A binder for acylphosphatase from Methylocella silvestris has to solve a mixed chemical problem. Its site offers greasy and aromatic side chains, among them L107, F109, W127, L131 and L143, but these are edged with charge: K26, K124 and K142 are basic, while E110 and D139 are acidic. A good partner must bury oil against oil and still give the polar rim something to pair with. The structures and the outcomes here are all computed, not measured, so every effect on binding is a prediction.

The target chain reads: MAEKEAVEATVTGNDQQVGFRAMVMKQAIAYNLAGSARNDANEIVHFTLQGDKHRIDSALATLQEGTKRSSDIKIATTSAAIDPGLNAFTIVDWTSSSRNITNTYNLVFELRADDTAISPTDAKAAWHQILEKTLNADDLKKLQPND

The binder is a small bundle of helices, and it begins as: SEERRRMEFLERFFDIMEERLGDPTVVLALALDLIKSVKLVRGLPPLSPEEAEEMKRGLFGGSVEERKAYLRRYFEDNPRIMALVVEFLRELMQ

In silico complex, binder last:
């Protein structure tokens, strides 16, 4: 009968453009945690993690260990309210860049945190959105089979 | 060979995804989610806890090159999963 908890965190002190949100997502996948990560003003990264307390603690410890070598990065956490319907991890406003265009959109990872499963229909729809928002027409042509 | 064609498709797909997303760790996380989603959609058993932990170590441990090599070996060792992933992606791209 594990209790779910949530934390909210801010990351200060360094280059949020180097993919700190992706590092949070990596830990969310590793520990089956729901939540979100986004870049805020003034080079701050804001993230949340929701799930088993021990897994949250492990994810935070790993993130803090990863910052030891690189800089003045500081992670400050507080407890947060549980969102009972939250079962995915989202990287908010991911800015993809290609040589020709820059797109900004939410990357929602249907990572099936905790024991909650999504339906086959929802999993397929989520992947349809990922492909539609990520690939352009030229990309799709490069992926067409030859006869 | 058909397995070779499927691997070439997947390598091209992940290269393009990396170009658009700009971060190889995000692409590797999507690869794990893709494998899970294909298993779910096709009614295959989900990854066992041990399988999931091994995949997480392979995809998120080590250098980017080592992690990409892990993904390639996974598909080489699991040709049915590779075929289903290719089919899934091509259906969605139509």

Each step tries one or more replacements on the running best, which at first is this starting design. A replacement is carried forward only if the variant is predicted to bind better.

The first step is F60Y, on helix 3 of the binder. Our model estimates that this replacement diminishes binding. F60 lies against the target's K26 and I29, and its backbone hydrogen-bonds to K26. Y60 keeps the backbone bond and the K26 contact but loses I29. The likely reason is polarity: tyrosine adds a hydroxyl beside a greasy isoleucine. The running best keeps F60.

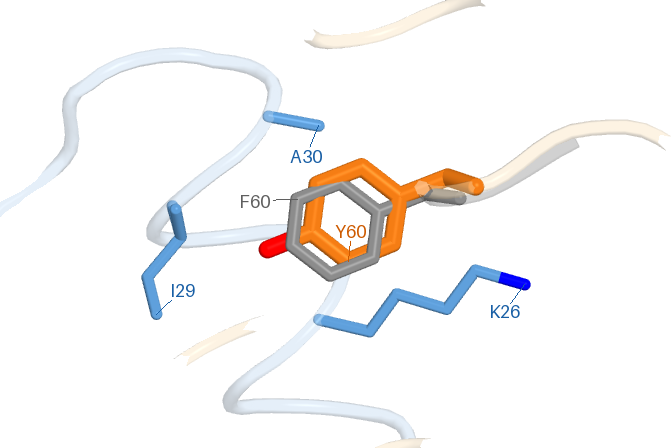
Close-up of F60Y near the target's K26, I29 and A30, with the old side chain in gray, the new one in orange and the target's residues in blue. Each close-up shows one of several predicted models, with close polar atoms joined by dashes; some don't hold up in repeat predictions, and the text doesn't count them.

The next step is R90V, on helix 5, at the margin of the interface. The R90V variant of the binder is predicted to keep its affinity, give or take very little. R90 only grazes the target's P145, whereas V90 rests against it. One more small greasy contact at the edge seems to count for little. With no predicted gain, R90 stays in the running best.

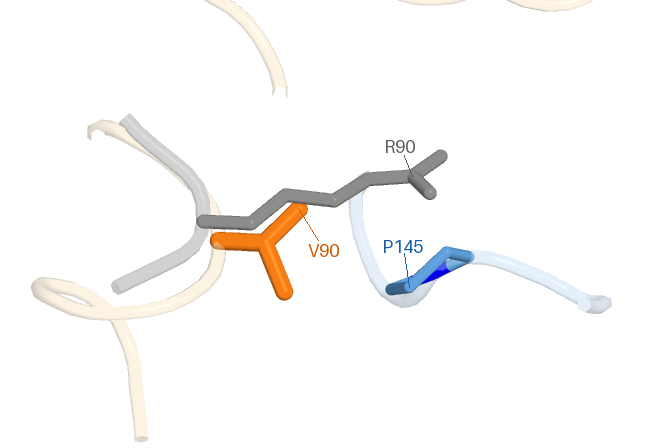
Close-up of R90V beside the target's P145.

Now helix 1, with L21F. Looking at this replacement, the predicted binding verdict is unfavorable. L21 touches the target's L107 and T134, and its backbone hydrogen-bonds to W94. F21 keeps all of that and adds contacts with W94 and Y105, yet the binder's M17 loses its touch on the target's L135. More contacts do not mean a better fit here; the larger ring may crowd its surroundings. L21 remains.

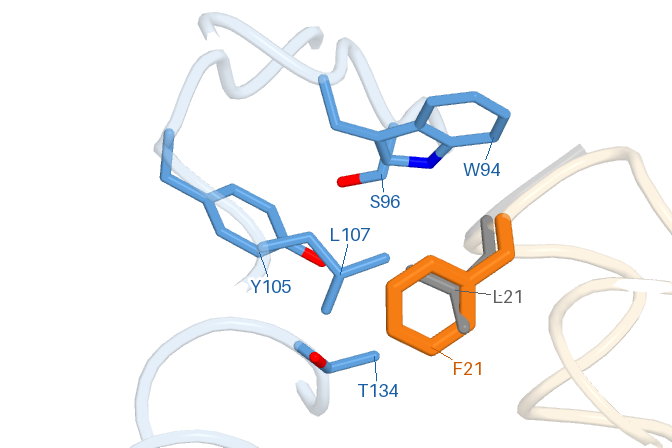
Close-up of L21F among the target's W94, S96, Y105, L107 and T134.

The following step combines M17L and L21I on helix 1 with V26T on helix 2. Our model estimates that the three together diminish binding. L17 holds the target's T134 but drops L135. I21 still touches L107 and T134 but loses its backbone bond to W94. V26 rests on W94, while T26 makes only slight contact with R21 and A22. The binder also shifts on the target: its D23 and D33 gain salt bridges with the target's R21 and K26, but A29, L30 and L40 lose greasy contacts. New charge pairs may not repay lost burial, and no single replacement can be blamed. None is kept.

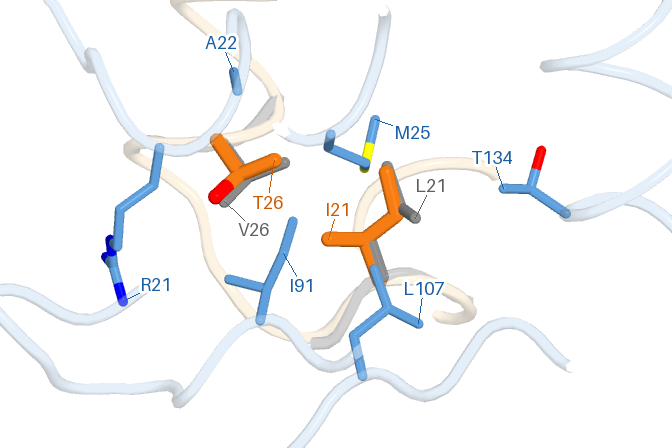
Close-up of L21I and V26T, with the old binder laid onto the new pose, near the target's R21, A22, M25, I91, L107 and T134.

Then comes L30D, in the middle of helix 2. The L30D variant of the binder is predicted to lose affinity, and by a large margin. L30 sits against the target's F109 and W127; D30 keeps only W127. Elsewhere, the binder's K56 loses A30, and F60 loses its backbone bond to K26. The probable cause is a charged carboxylate placed where an oily side chain met two aromatic rings. The running best keeps L30.

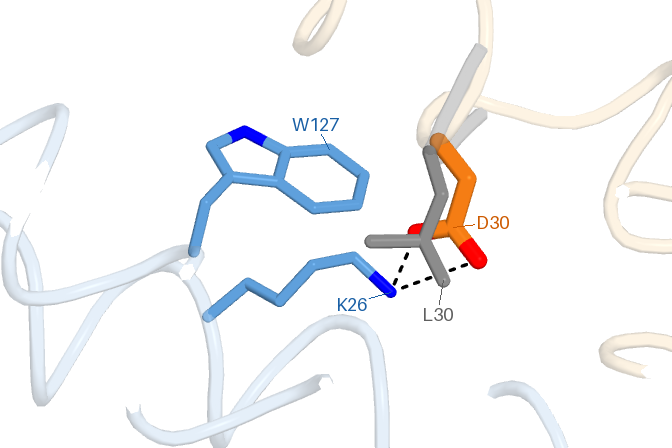
Close-up of L30D, with the old binder laid onto the new pose, near the target's K26 and W127.

V26T now returns alone. Looking at this single replacement, the predicted binding verdict is unfavorable. T26 still touches the target's W94 and adds A22, but the binder settles differently: A29 loses M25, L30 loses F109 and K56 loses A30, against new contacts from R20, L21 and T25. Threonine is close to valine in size, so its polar hydroxyl is the likelier problem. V26 stays.

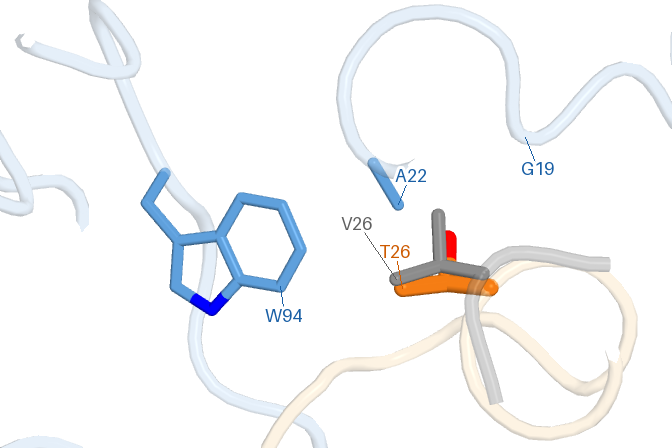
Close-up of V26T, with the old binder laid onto the new pose, near the target's G19, A22 and W94.

The next step joins R12Q and M17T on helix 1 with K36W on helix 2. Our model estimates that this trio sharply diminishes binding. Before the change, R12 touches the target's L143, M17 touches T134 and L135, and K36 lies along R112. Afterwards the model cannot settle on a reliable placement, so there are no new contacts to compare. The set trims two long side chains on helix 1, which may weaken its grip, but the replacements cannot be separated. All three are dropped.

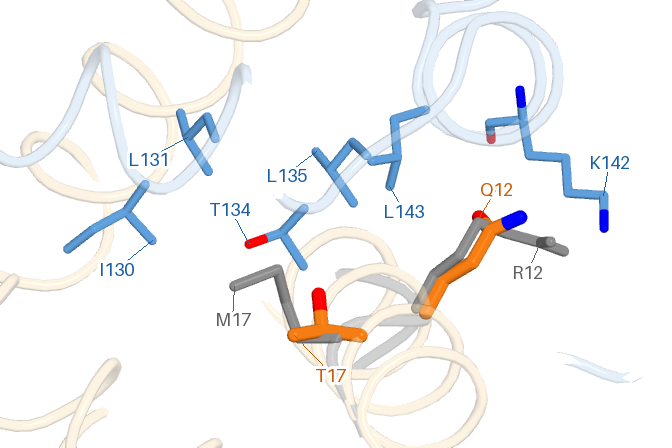
Close-up of R12Q and M17T, with the variant laid onto the earlier design's pose, near the target's I130, L131, T134, L135, K142 and L143.

Another trio follows: A29D and D33E on helix 2, and L92V on helix 5. The variant carrying all three is predicted to lose affinity, again by a large margin. A29 rests on the target's M25, while D29 merely brushes A22 and M23. D33 gives up its hydrogen bond to W127, and E33 forms a salt bridge with K26 instead. V92 keeps L92's contacts with K124, W127, H128 and L131 and adds a backbone bond to H128. The pose shifts, and L21, L30 and L40 each lose a contact. A charge in place of the small, greasy A29 is a plausible culprit, though not an isolated one. The running best is unchanged.

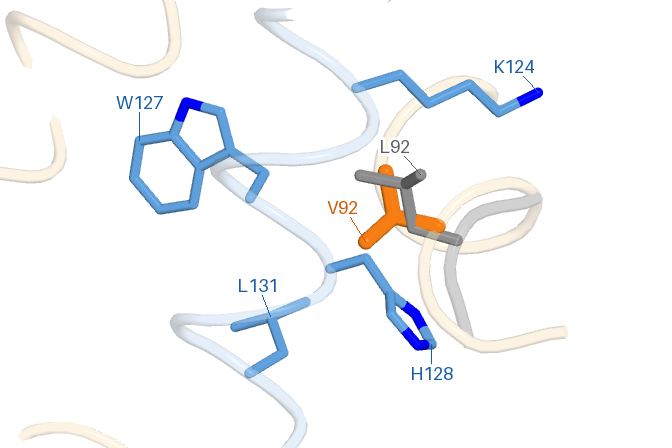
Close-up of L92V, with the old binder laid onto the new pose, near the target's K124, W127, H128 and L131.

Position 60 comes up again, this time as F60L. Looking at this replacement, the predicted binding verdict is favorable. L60 keeps every contact F60 had: the target's K26 and I29, and the backbone bond to K26. The contact list therefore does not explain the gain; a smaller greasy side chain may simply fit better. F60L is carried forward, and the running best now has L60.

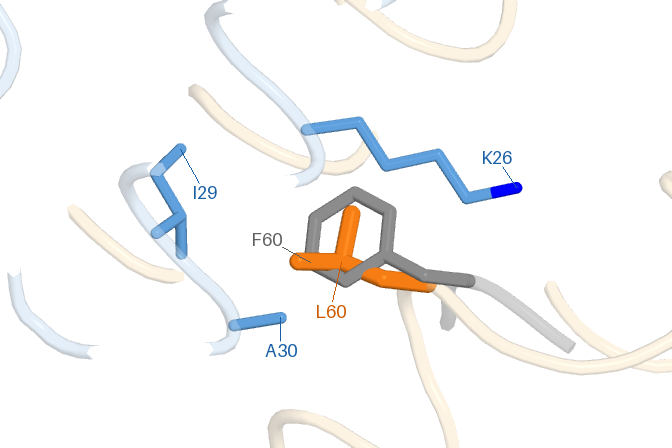
Close-up of F60L near the target's K26, I29 and A30.

On helix 5, the step is M93L. Our model estimates that it leaves binding about where it was. M93 touches the target's L131, L140 and L143; L93 keeps L131 and L143 but loses L140. Nearby, the binder's M17 gains L131 as L89 loses it. One greasy side chain replaces another of similar size, which fits the small effect. M93 stays.

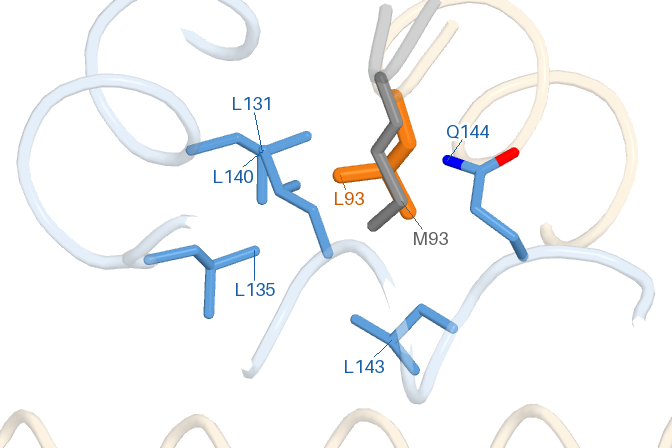
Close-up of M93L near the target's L131, L135, L140, L143 and Q144.

The next set is V26A on helix 2, E53A on helix 3 and R90G on helix 5. This triple variant of the binder is predicted to lose affinity heavily. V26 now touches the target's M25 and W94; A26 keeps only M25. E53 and R90 have just faint contact with A30 and P145, and their replacements have none that holds. The smaller A26 probably fills less of the space beside W94, but the other two changes may contribute. None is adopted.

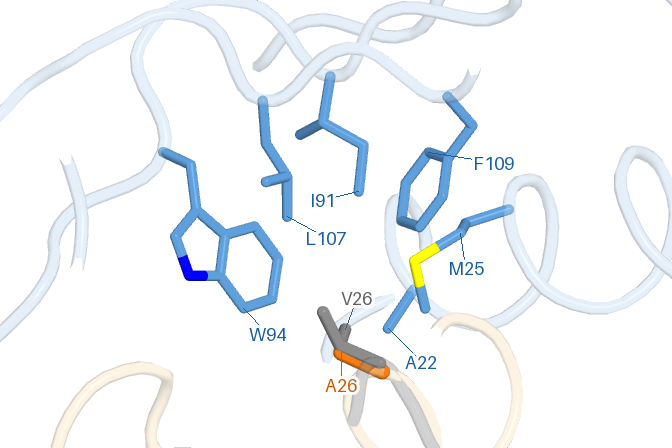
Close-up of V26A near the target's A22, M25, I91, W94, L107 and F109.

Next, R12K on helix 1 joins V26F and D33L on helix 2. Looking at the three together, the predicted binding verdict is strongly unfavorable. K12 keeps its side chain's hydrogen bond to the backbone of the target's K142 but loses L143. F26 trades M25 for A22 while holding W94. D33 hydrogen-bonds to W127 and to the backbone of E110; L33 only skims W127. The pose shifts as well. Leucine cannot replace an acid's hydrogen bonds, a likely part of the loss. The running best keeps R12, V26 and D33.

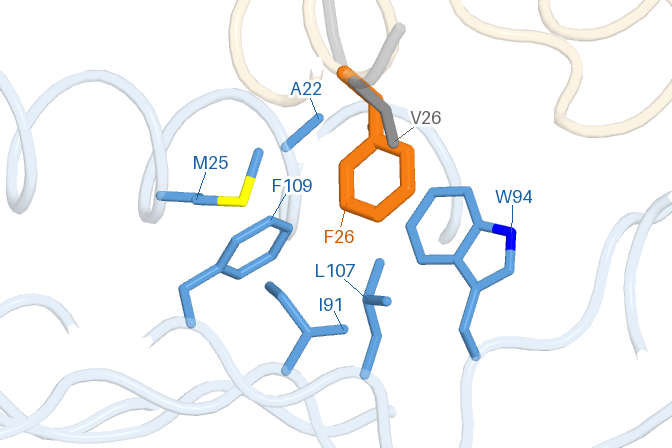
Close-up of V26F near the target's A22, M25, I91, W94, L107 and F109.

The step after that pairs L21I on helix 1 with L32Y and K36R on helix 2. Our model estimates that this combination boosts binding. I21 keeps the backbone bond to the target's W94 and the T134 contact, trading L107 for W94's side of the site. L32 hardly meets I29, but Y32 rests on it. K36 lies loosely near L111 and R112, whereas the side chain of R36 hydrogen-bonds to the backbone of E110, despite R112's like charge close by. That new bond may help, but the credit belongs to the set. All three join L60 in the running best.

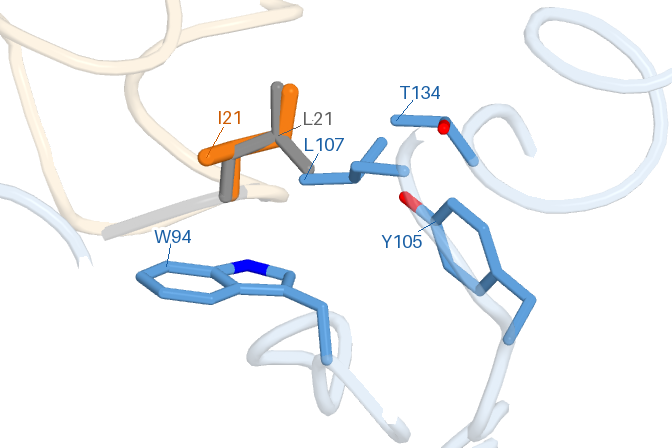
Close-up of L21I near the target's W94, Y105, L107 and T134.

The next trio is D23Q in a loop, T25S on helix 2 and M93V on helix 5. The variant is predicted to lose affinity. Q23 keeps D23's contact with the target's W94 and adds A22. S25 scarcely meets M25, where T25 rested on K26. V93 loses L131 but keeps L140 and L143, with a new backbone bond to Q144. Two of the side chains are shorter than before, which may cost some burial, though nothing here separates them. The running best stands.

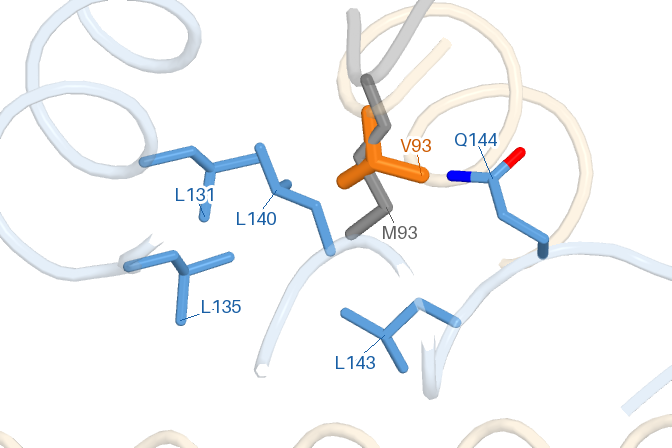
Close-up of M93V near the target's L131, L135, L140, L143 and Q144.

The next step takes R20Y and I21K on helix 1 with A29K on helix 2. Looking at this trio, the predicted binding verdict is strongly unfavorable. R20 forms a salt bridge with the target's D139 and bonds through its backbone to S96 and S97; I21 touches W94 and T134; A29 touches M25 and F109. With the replacements, the model finds no dependable pose. Losing the positive partner of D139 while adding lysines at two greasy contacts is a reasonable suspect, but the parts are not isolated. All three are set aside.

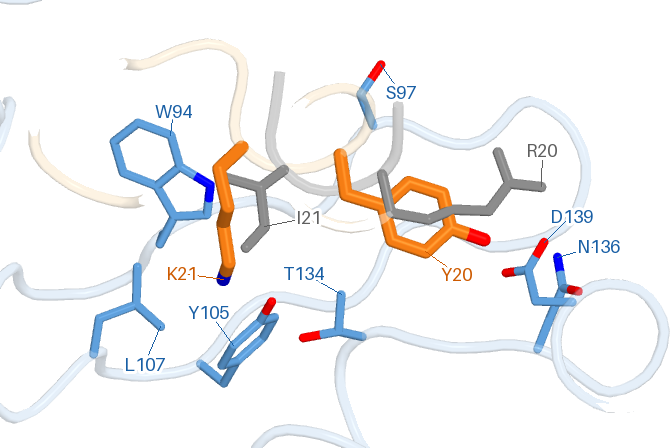
Close-up of R20Y and I21K, with the variant laid onto the earlier design's pose, near the target's W94, S97, Y105, L107, T134, N136 and D139.

That was the last step. The overall best is the starting design with F60L, L21I, L32Y and K36R, and it is predicted to bind far better than the start: SEERRRMEFLERFFDIMEERIGDPTVVLALAYDLIRSVKLVRGLPPLSPEEAEEMKRGLLGGSVEERKAYLRRYFEDNPRIMALVVEFLRELMQ

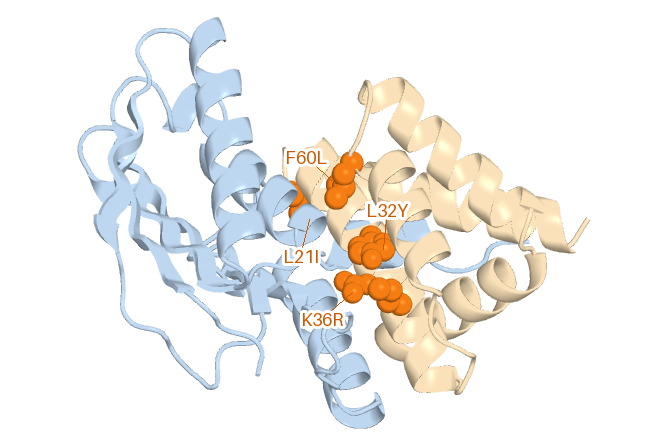
The whole final complex, with the target in pale blue, the binder in pale orange and the side chains that differ from the start as orange spheres.

What does this target want from a binder? The predictions favor a greasy core on helix 2. L30 should stay oily against F109 and W127, since an acid there, tested alone, is predicted to be very costly. Position 26 favors valine beside M25 and W94: threonine alone does worse, while alanine and phenylalanine appear only in losing sets. Position 60 favors a nonpolar side chain near K26 and I29, with leucine ahead of phenylalanine and tyrosine behind both.

Position 21 calls for a fitted aliphatic side chain. Phenylalanine alone does worse, and isoleucine appears in both a losing and a winning set, so its own value is unsettled. At position 93, methionine and leucine look interchangeable. The edge at position 90 tolerates valine, so it is a poor place to look for large gains.

The polar rim is better served by matched partners: R20 with D139, D33 with W127 and R112, and perhaps R36 with the backbone of E110. These lessons rest on contacts and combined replacements, so they are more tentative. The predictions advise against putting charge into the greasy contacts, adding bulk merely to collect contacts, or trading burial for new salt bridges.